Substitutions in a minibinder against a PD-(D/E)XK nuclease domain-containing protein

The target is a PD-(D/E)XK nuclease domain-containing protein from Succinivibrionaceae.

Target sequence: DDRTAYVPNKEIKTALSSLVKAQPWFNSMPIIERSESLFKAITDLDGNKTAEIITEIHNTPNVSLLTYNREESMVFCLISGLMWRTEREYECFRELQSGKGSADLIYAPKRNMNLPILLIEFKYGLSAKEAMEQIKEKEYFSRYRDGDYPNDVLLIGINYDPKTKDHQCLIEKLDK

Starting binder sequence: SKFKELIEIYKKQIDKMKTKKEIQNLFLLAFQALMLFMQFYPEESDEELLKEFIEWVTKKLEQ

Here is the predicted structure of the unmutated complex.
């Protein structure tokens, strides 16, 4: 049972997170506000603002220290950027099999939440269009297409340009 | 381990901060990063070291 296998590690992570959240200064910190802004940009379908915020996060010192490869740093930037806004309402899946392959990142609302599903594909040194085209070609959204999932599905293609150190992002709402 | 090295790097950076707000900002960034590191590389991680880091920062902010 996947839930049983995660219980000890999840309890420890929750306890540690609770210690940090108990600090009286926690809710006033800019990183919390940025997480709210990033989520709002995504749900507003604002690819340009989303890319701007991700670029800001990626350019924060020490991000490159977190990963063993450059593609993981993009995933880390987005997961870390959304962490505080999404931790109570979403489950985050990496490399989830859907359609004709595995989507890089899926944020699925917990049961009975009126929130969109976020389906994210990353590219490195290519384009946001190529990321979006892959989502559509592989049909990563196929498990969420039918009427059993009333949630909106947002398709999110993100590219990192290693020459300019900027990002590009396209966001589309899935047509039924 | 890389997890321990990251904690030591963050400690050195925090020691250079001059205000509690700067320490708080860097701490949240570090905690967030270390939690994700634990998720991605659990066998290279040490929850007790992270707890000790939290306690170290908390004590520093009380001064």
């Amino acid at each position: 049972d996947d839930r049983t296998a995660y219980v000890p590690n999840k309890e420890i992570k929750t306890a540690l997170s609770s210690l940090v959240k108990a600090q009286p200064w926690f809710n006033s910190m800019p990183i919390i506000e940025r997480s709210e802004s990033l989520f709002k940009a995504i749900t507003d379908l604002d690819g340009n603002k989303t890319a701007e915020i991700i670029t800001e996060i990626h350019n924060t010192p020490n991000v490159s220290l977190l990963t063993y490869n450059r593609e993981e740093s993009m995933v880390f930037c987005l997961i870390s950027g959304l962490m505080w806004r999404t931790e109570r309402e979403y489950e985050c899946f990496r490399e989830l099999q859907s359609g004709k392959g595995s989507a890089d990142l899926i944020y699925a609302p917990k049961r009975n939440m009126n929130l969109p599903i976020l389906l994210i594909e990353f590219k490195y040194g290519l384009s946001a269009k190529e990321a979006m085209e892959q989502i559509k070609e592989k049909e990563y959204f196929s498990r969420y297409r039918d009427g059993d999932y009333p949630n909106d599905v947002l398709l999110i293609g993100i590219n990192y340009d290693p020459k300019t150190k900027d990002h590009q992002c396209l966001i589309e709402k899935l047509d039924k | 381990s890389k997890f321990k090295e990251l904690i030591e790097i963050y400690k050195k950076q925090i020691d250079k901060m001059k205000t509690k707000k700067e320490i708080q900002n860097l701490f949240l960034l570090a905690f967030q990063a270390l939690m994700l590191f634990m998720q991605f590389y659990p066998e290279e991680s040490d929850e007790e070291l992270l707890k000790e880091f939290i306690e170290w920062v908390t004590k520093k902010l009380e001064q």

Nothing here rests on a binding measurement: every structure and every outcome is a prediction.

What does F27L, in the binder's second helix, do to the starting design?

It is predicted to be deleterious. Binder F27 rests against target V20 and W25, and with leucine there the model cannot place the binder reliably. Leucine is still hydrophobic, so the size or flat face of the ring may be what matters. The starting design remains the baseline, the best design so far, on which the next step builds.

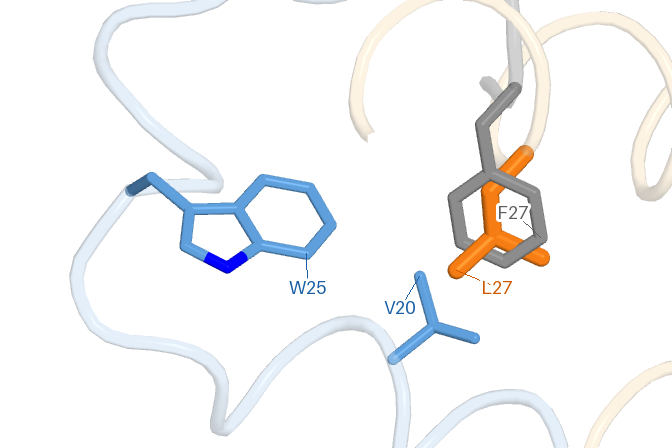
F27L beside target V20 and W25, with the old side chain in gray, the new one in orange and target residues in blue. In every panel, a dashed line is a polar contact in that particular model; the text goes by what most predictions agree on, which may be fewer bonds.

How does T58L, in the third helix, compare with the baseline?

This variant is more likely to bind, by the model. Threonine only grazes target Q23, whereas leucine packs against both Q23 and L19. A longer, nonpolar side chain probably covers this part of the target better. Although binder F40 loses contact with target V75 and F76, T58L is carried forward into the new baseline.

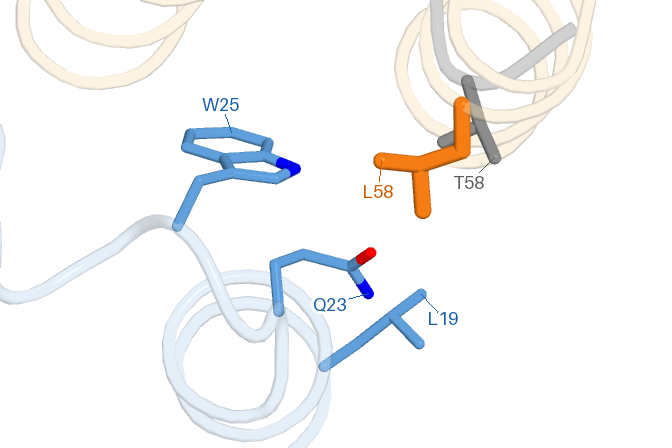
T58L with target L19, Q23 and W25.

What happens with L6F in the first helix?

The substitution is predicted to be neutral and is not kept. Binder L6 lightly touches target V63 and S64, while phenylalanine settles against target L65 and L66. Elsewhere, binder E44 gains a hydrogen bond to target Y68, and binder Y10 loses its bond to target N62. The gains and the loss may simply cancel.

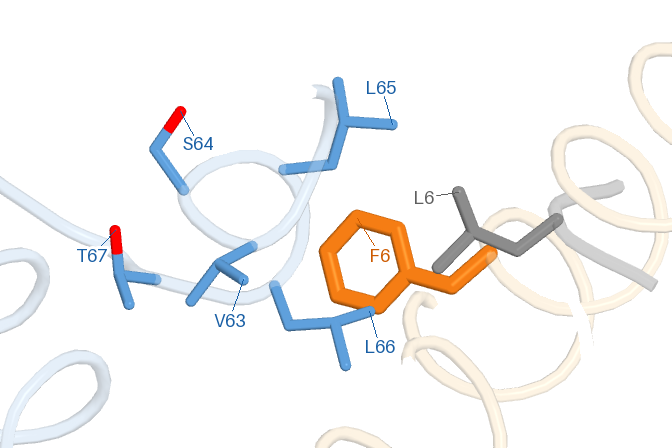
L6F alongside the target stretch from V63 to T67.

How does the pair F27I/F40Y, both in the second helix, fare?

It is inferior by the score, so the baseline stands. Isoleucine makes no lasting contact where binder F27 met target V20 and W25. Tyrosine at position 40 keeps target R94 but exchanges Y68 and E72 for F76, and binder L50 and K51 both come away from target L16. Losing the ring at 27 is a plausible cause, given F27L, but this step cannot separate the two substitutions.

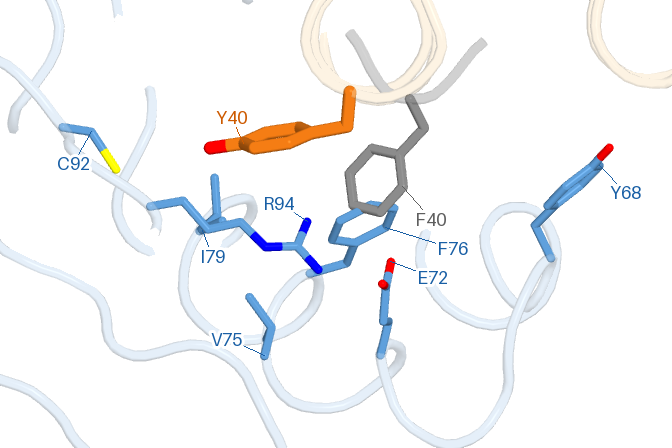
F40Y among target residues including Y68, E72, F76 and R94.

What is the effect of L58D in the third helix?

It is predicted to destabilize the complex greatly. The leucine's packing against target L19 and Q23 shrinks to a glancing touch on Q23. Aspartate is short and charged, so it probably both uncovers target L19 and is costly to shield from water beside it. New contacts elsewhere, including a hydrogen bond from binder E44 to target Y68, do not compensate, and leucine stays.

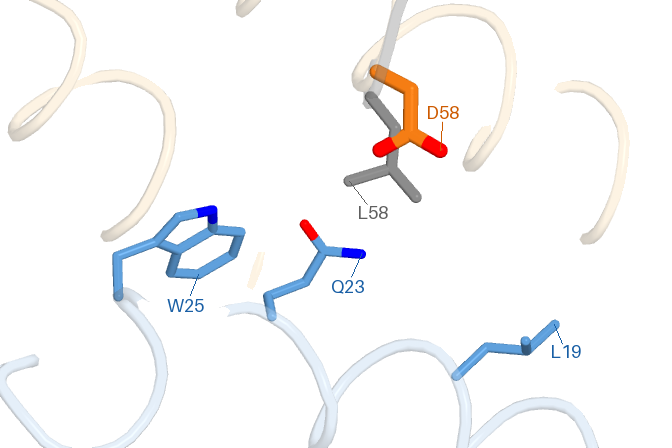
L58D next to target L19, Q23 and W25.

And L58P, at the same position?

By the model, this variant is far less likely to bind, and it is dropped. No dependable bound arrangement emerges to compare with leucine's contacts on target L19 and Q23. Proline lacks the backbone amide hydrogen that a helix uses for hydrogen bonding, so a distorted third helix is a reasonable inference.

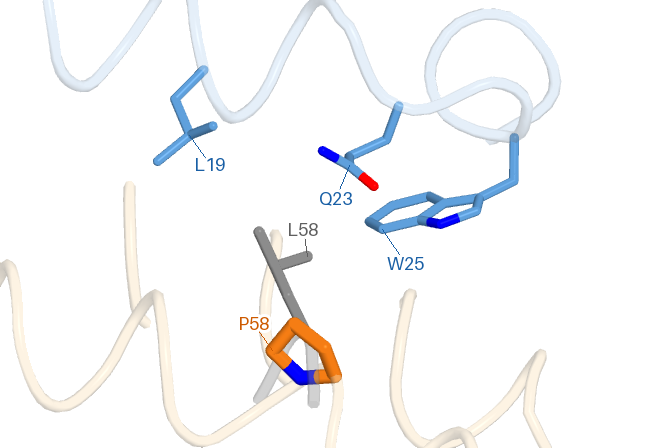
L58P, with the variant laid onto the earlier design's pose, near target L19, Q23 and W25.

Where does L29F, in the second helix, stand against the baseline?

The two are about level by the score, and leucine is retained. Binder L29 skims target I31, P61 and N62, while the larger ring packs against target I31 and T60. Binder K2 also gains hydrogen bonds to the target backbone at L65 and T67. However, binder Y10 loses its bond to target N62, and binder M35 leaves target M83. As with L6F, added bulk seems to trade some contacts for others.

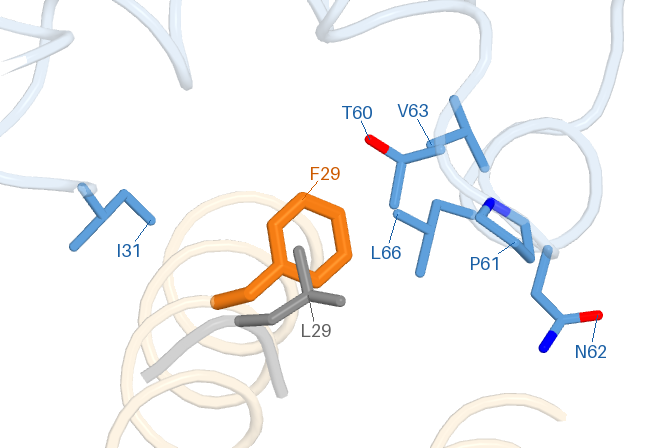
L29F with nearby target residues, including I31, T60, P61 and N62.

What follows from Q24W, early in the second helix?

The substitution is predicted to be deleterious and is set aside. Tryptophan keeps glutamine's contacts with target W25 and M29 and also reaches L19 and V20. Meanwhile, binder I54 loses target V20, binder N25 loses target M29, and binder M35 loses target M83. The large ring may displace neighbors that already fit, so more contact at one position need not improve the whole interface.

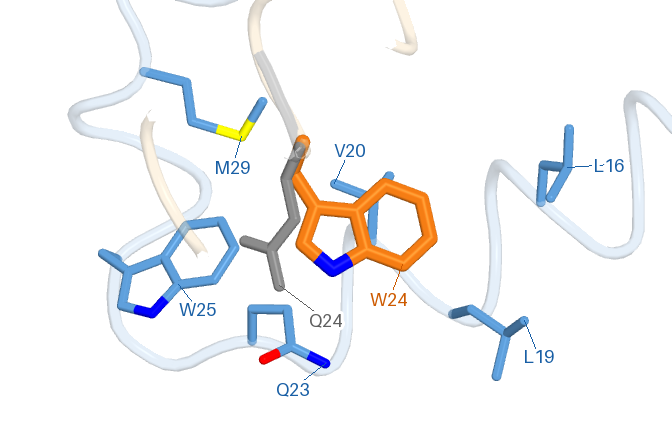
Q24W, with the old binder laid onto the new pose, among target residues including L19, V20, W25 and M29.

How does the model judge F31H/F40L in the second helix?

It finds the variant less likely to bind, and neither substitution is kept. Binder F31 lies against target L16, S17, V20, M83 and W84, of which histidine retains only W84. Leucine at position 40 meets target F76 in place of Y68, E72 and R94. A smaller, more polar ring probably suits the largely hydrophobic surroundings of position 31 poorly, though either substitution could be responsible.

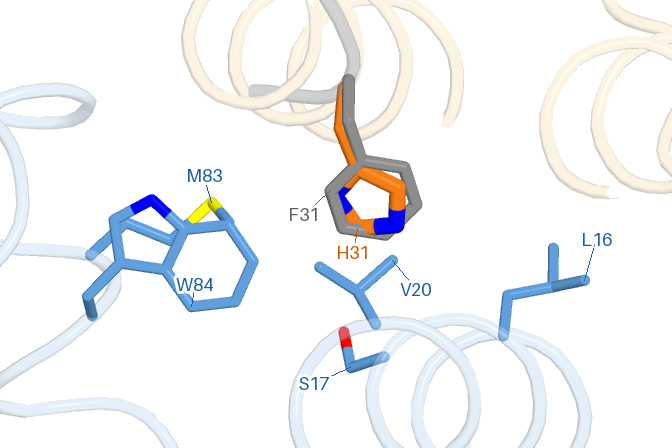
F31H with target L16, S17, V20, M83 and W84.

What about F31R on its own?

It is far inferior by the score, and phenylalanine stays. The model finds no trustworthy placement for this binder, so the arginine's contacts are unknown. A flexible, charged side chain is probably a poor replacement for a ring lodged among target L16, V20, M83 and W84. Both variants at binder position 31 are consistent with a preference for a large nonpolar group.

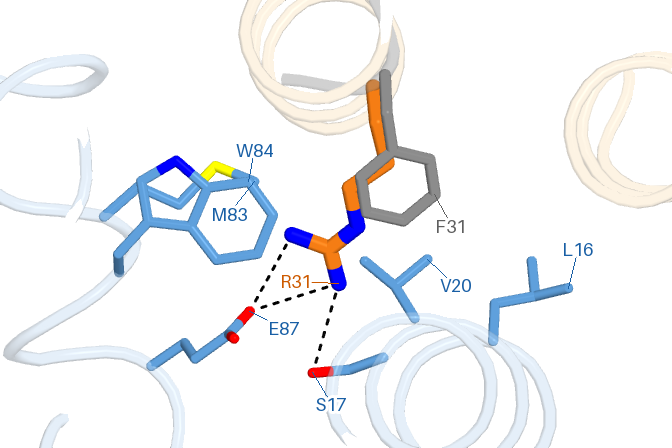
F31R amid target L16, S17, V20, M83, W84 and E87.

What does A33E, in the second helix, do to the complex?

It is predicted to stabilize it. Alanine only brushes target N62, S64, Y68 and F76. Glutamate packs against target S64 and hydrogen-bonds to both its side chain and its backbone. This polar spot offers donors that suit a carboxylate, which apparently outweighs the loss of the bond between binder Y10 and target N62. A33E joins T58L in the baseline.

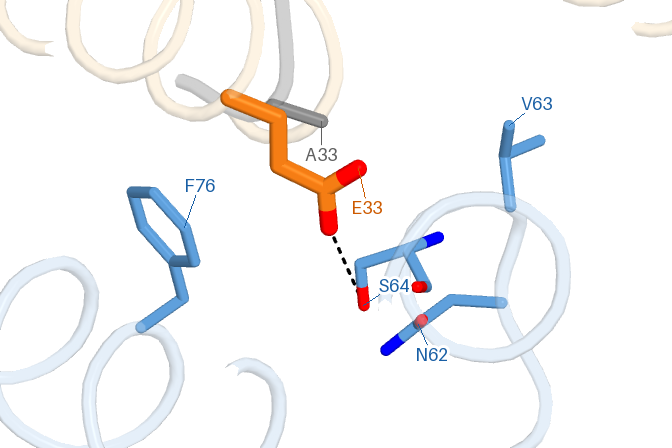
A33E beside target N62, V63, S64 and F76.

How does L61F, near the end of the third helix, turn out?

By the score it is inferior, and the baseline is unchanged. Leucine and phenylalanine both lie against target W25, so the larger ring finds no new partner. The contacts do not explain the decline.

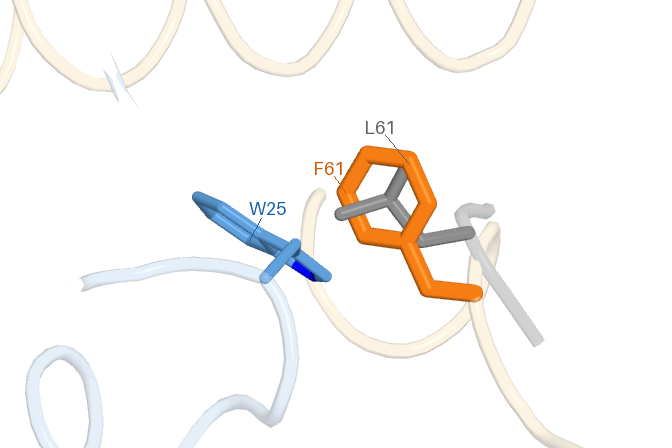
L61F next to target W25.

What comes of M35Q in the second helix?

This step is predicted to destabilize the complex and is not carried forward. Glutamine touches target K13 and M83 just as methionine does, but its polar amide may be a poorer match for M83 and the hydrocarbon stem of K13. Contacts also shift along the first helix, where binder L6 and Y10 lose target V63 and binder K2 gains target L65 and Y68, so the cause may not be purely local.

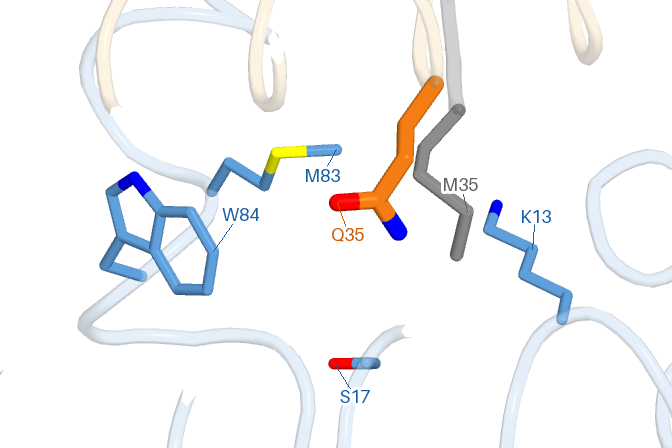
M35Q with target K13, S17, M83 and W84.

How does the design respond to Y10L in the first helix?

It becomes less likely to bind, by the model, so tyrosine is retained. Binder Y10 packs against target V63, which leucine hardly reaches. Binder L6 also loses V63, and binder Y41 loses its hydrogen bond to target E72. Despite some gains elsewhere, the longer aromatic side chain seems to help seat the first helix.

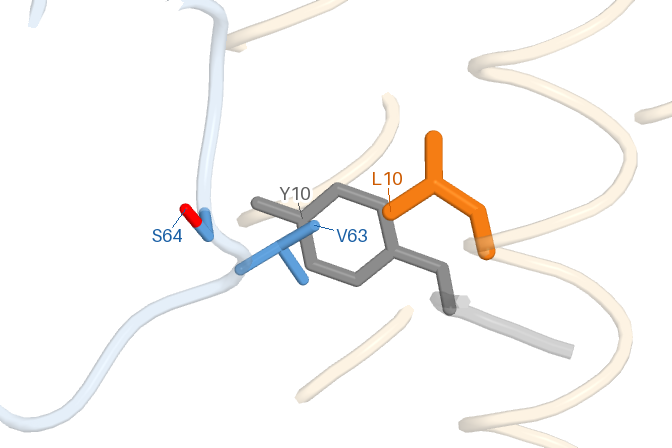
Y10L near target V63 and S64.

What does F27I do when made alone?

It is predicted to be deleterious, and the baseline holds. Isoleucine keeps no consistent contact with the target, giving up the ring's packing on V20 and W25. Binder L28 picks up target V20, but binder F31 loses target S17. F27I thus carries a cost without F40Y, and together with F27L it suggests that a smaller aliphatic group cannot stand in for this ring.

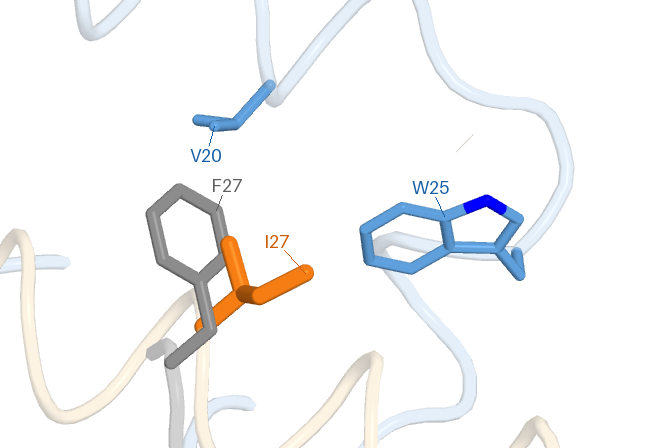
F27I beside target V20 and W25.

What is the result of L36V/Q39D in the second helix?

The pair is predicted to be strongly beneficial and enters the baseline. Valine keeps leucine's contacts with target F76 and I79 and exchanges S80 for M83. Binder Q39 scarcely meets target K13 and C92, whereas aspartate forms a salt bridge with K13. Nearby hydrogen bonds rearrange: binder E33 gives up its bonds to target S64, binder Y10 bonds to target N62 and S64, and binder Q32 bonds to the backbone of target S80. Charge pairing and a closer fit around the smaller valine may both help, but neither substitution is tested alone.

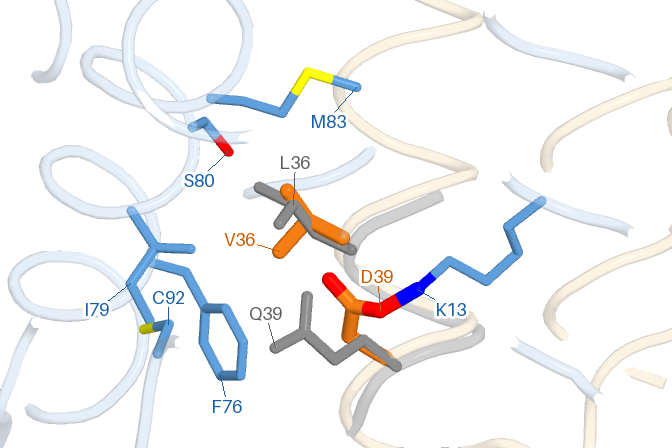
L36V/Q39D with target K13, F76, I79, S80, M83 and C92.

The best design overall carries A33E/L36V/Q39D/T58L. It is far superior to the start by the score, and its interface is modelled with confidence.

Final binder sequence: SKFKELIEIYKKQIDKMKTKKEIQNLFLLAFQELMVFMDFYPEESDEELLKEFIEWVLKKLEQ

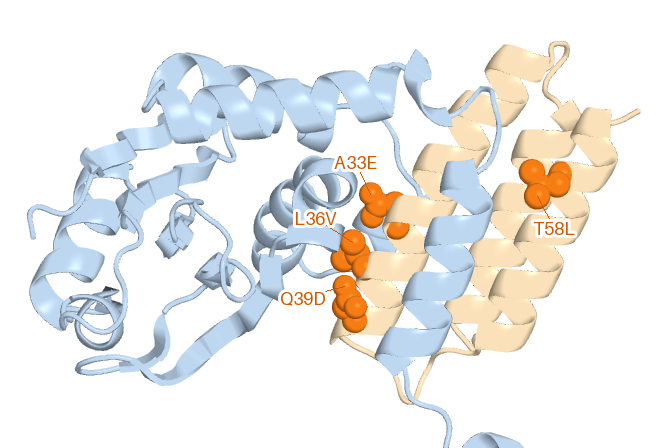
The whole final complex, with the target in pale blue, the binder in pale orange and the side chains that differ from the start as orange spheres.

What, then, does this target want from a binder?

The predictions favor a second helix with a hydrophobic face: phenylalanine at binder position 27 against target V20 and W25, phenylalanine at 31 against target L16, V20 and W84, and methionine at 35 against target K13 and M83. On the flanking helices, they favor leucine at 58 near target L19 and Q23, leucine at 61 on target W25, and tyrosine at 10 beside target N62, V63 and S64.

Acidic side chains are favored where the target offers a partner. Binder E33 accepts hydrogen bonds, from target N62 and S80 in the final design, and binder D39, favored in combination with V36, pairs with target K13.

The predictions argue against smaller aliphatic residues at binder position 27, charge at 31 or 58, a polar amide at 35, and proline at 58. Bulk alone brings no predicted gain, since larger aromatic side chains are neutral at 6 and 29 and deleterious at 24 and 61.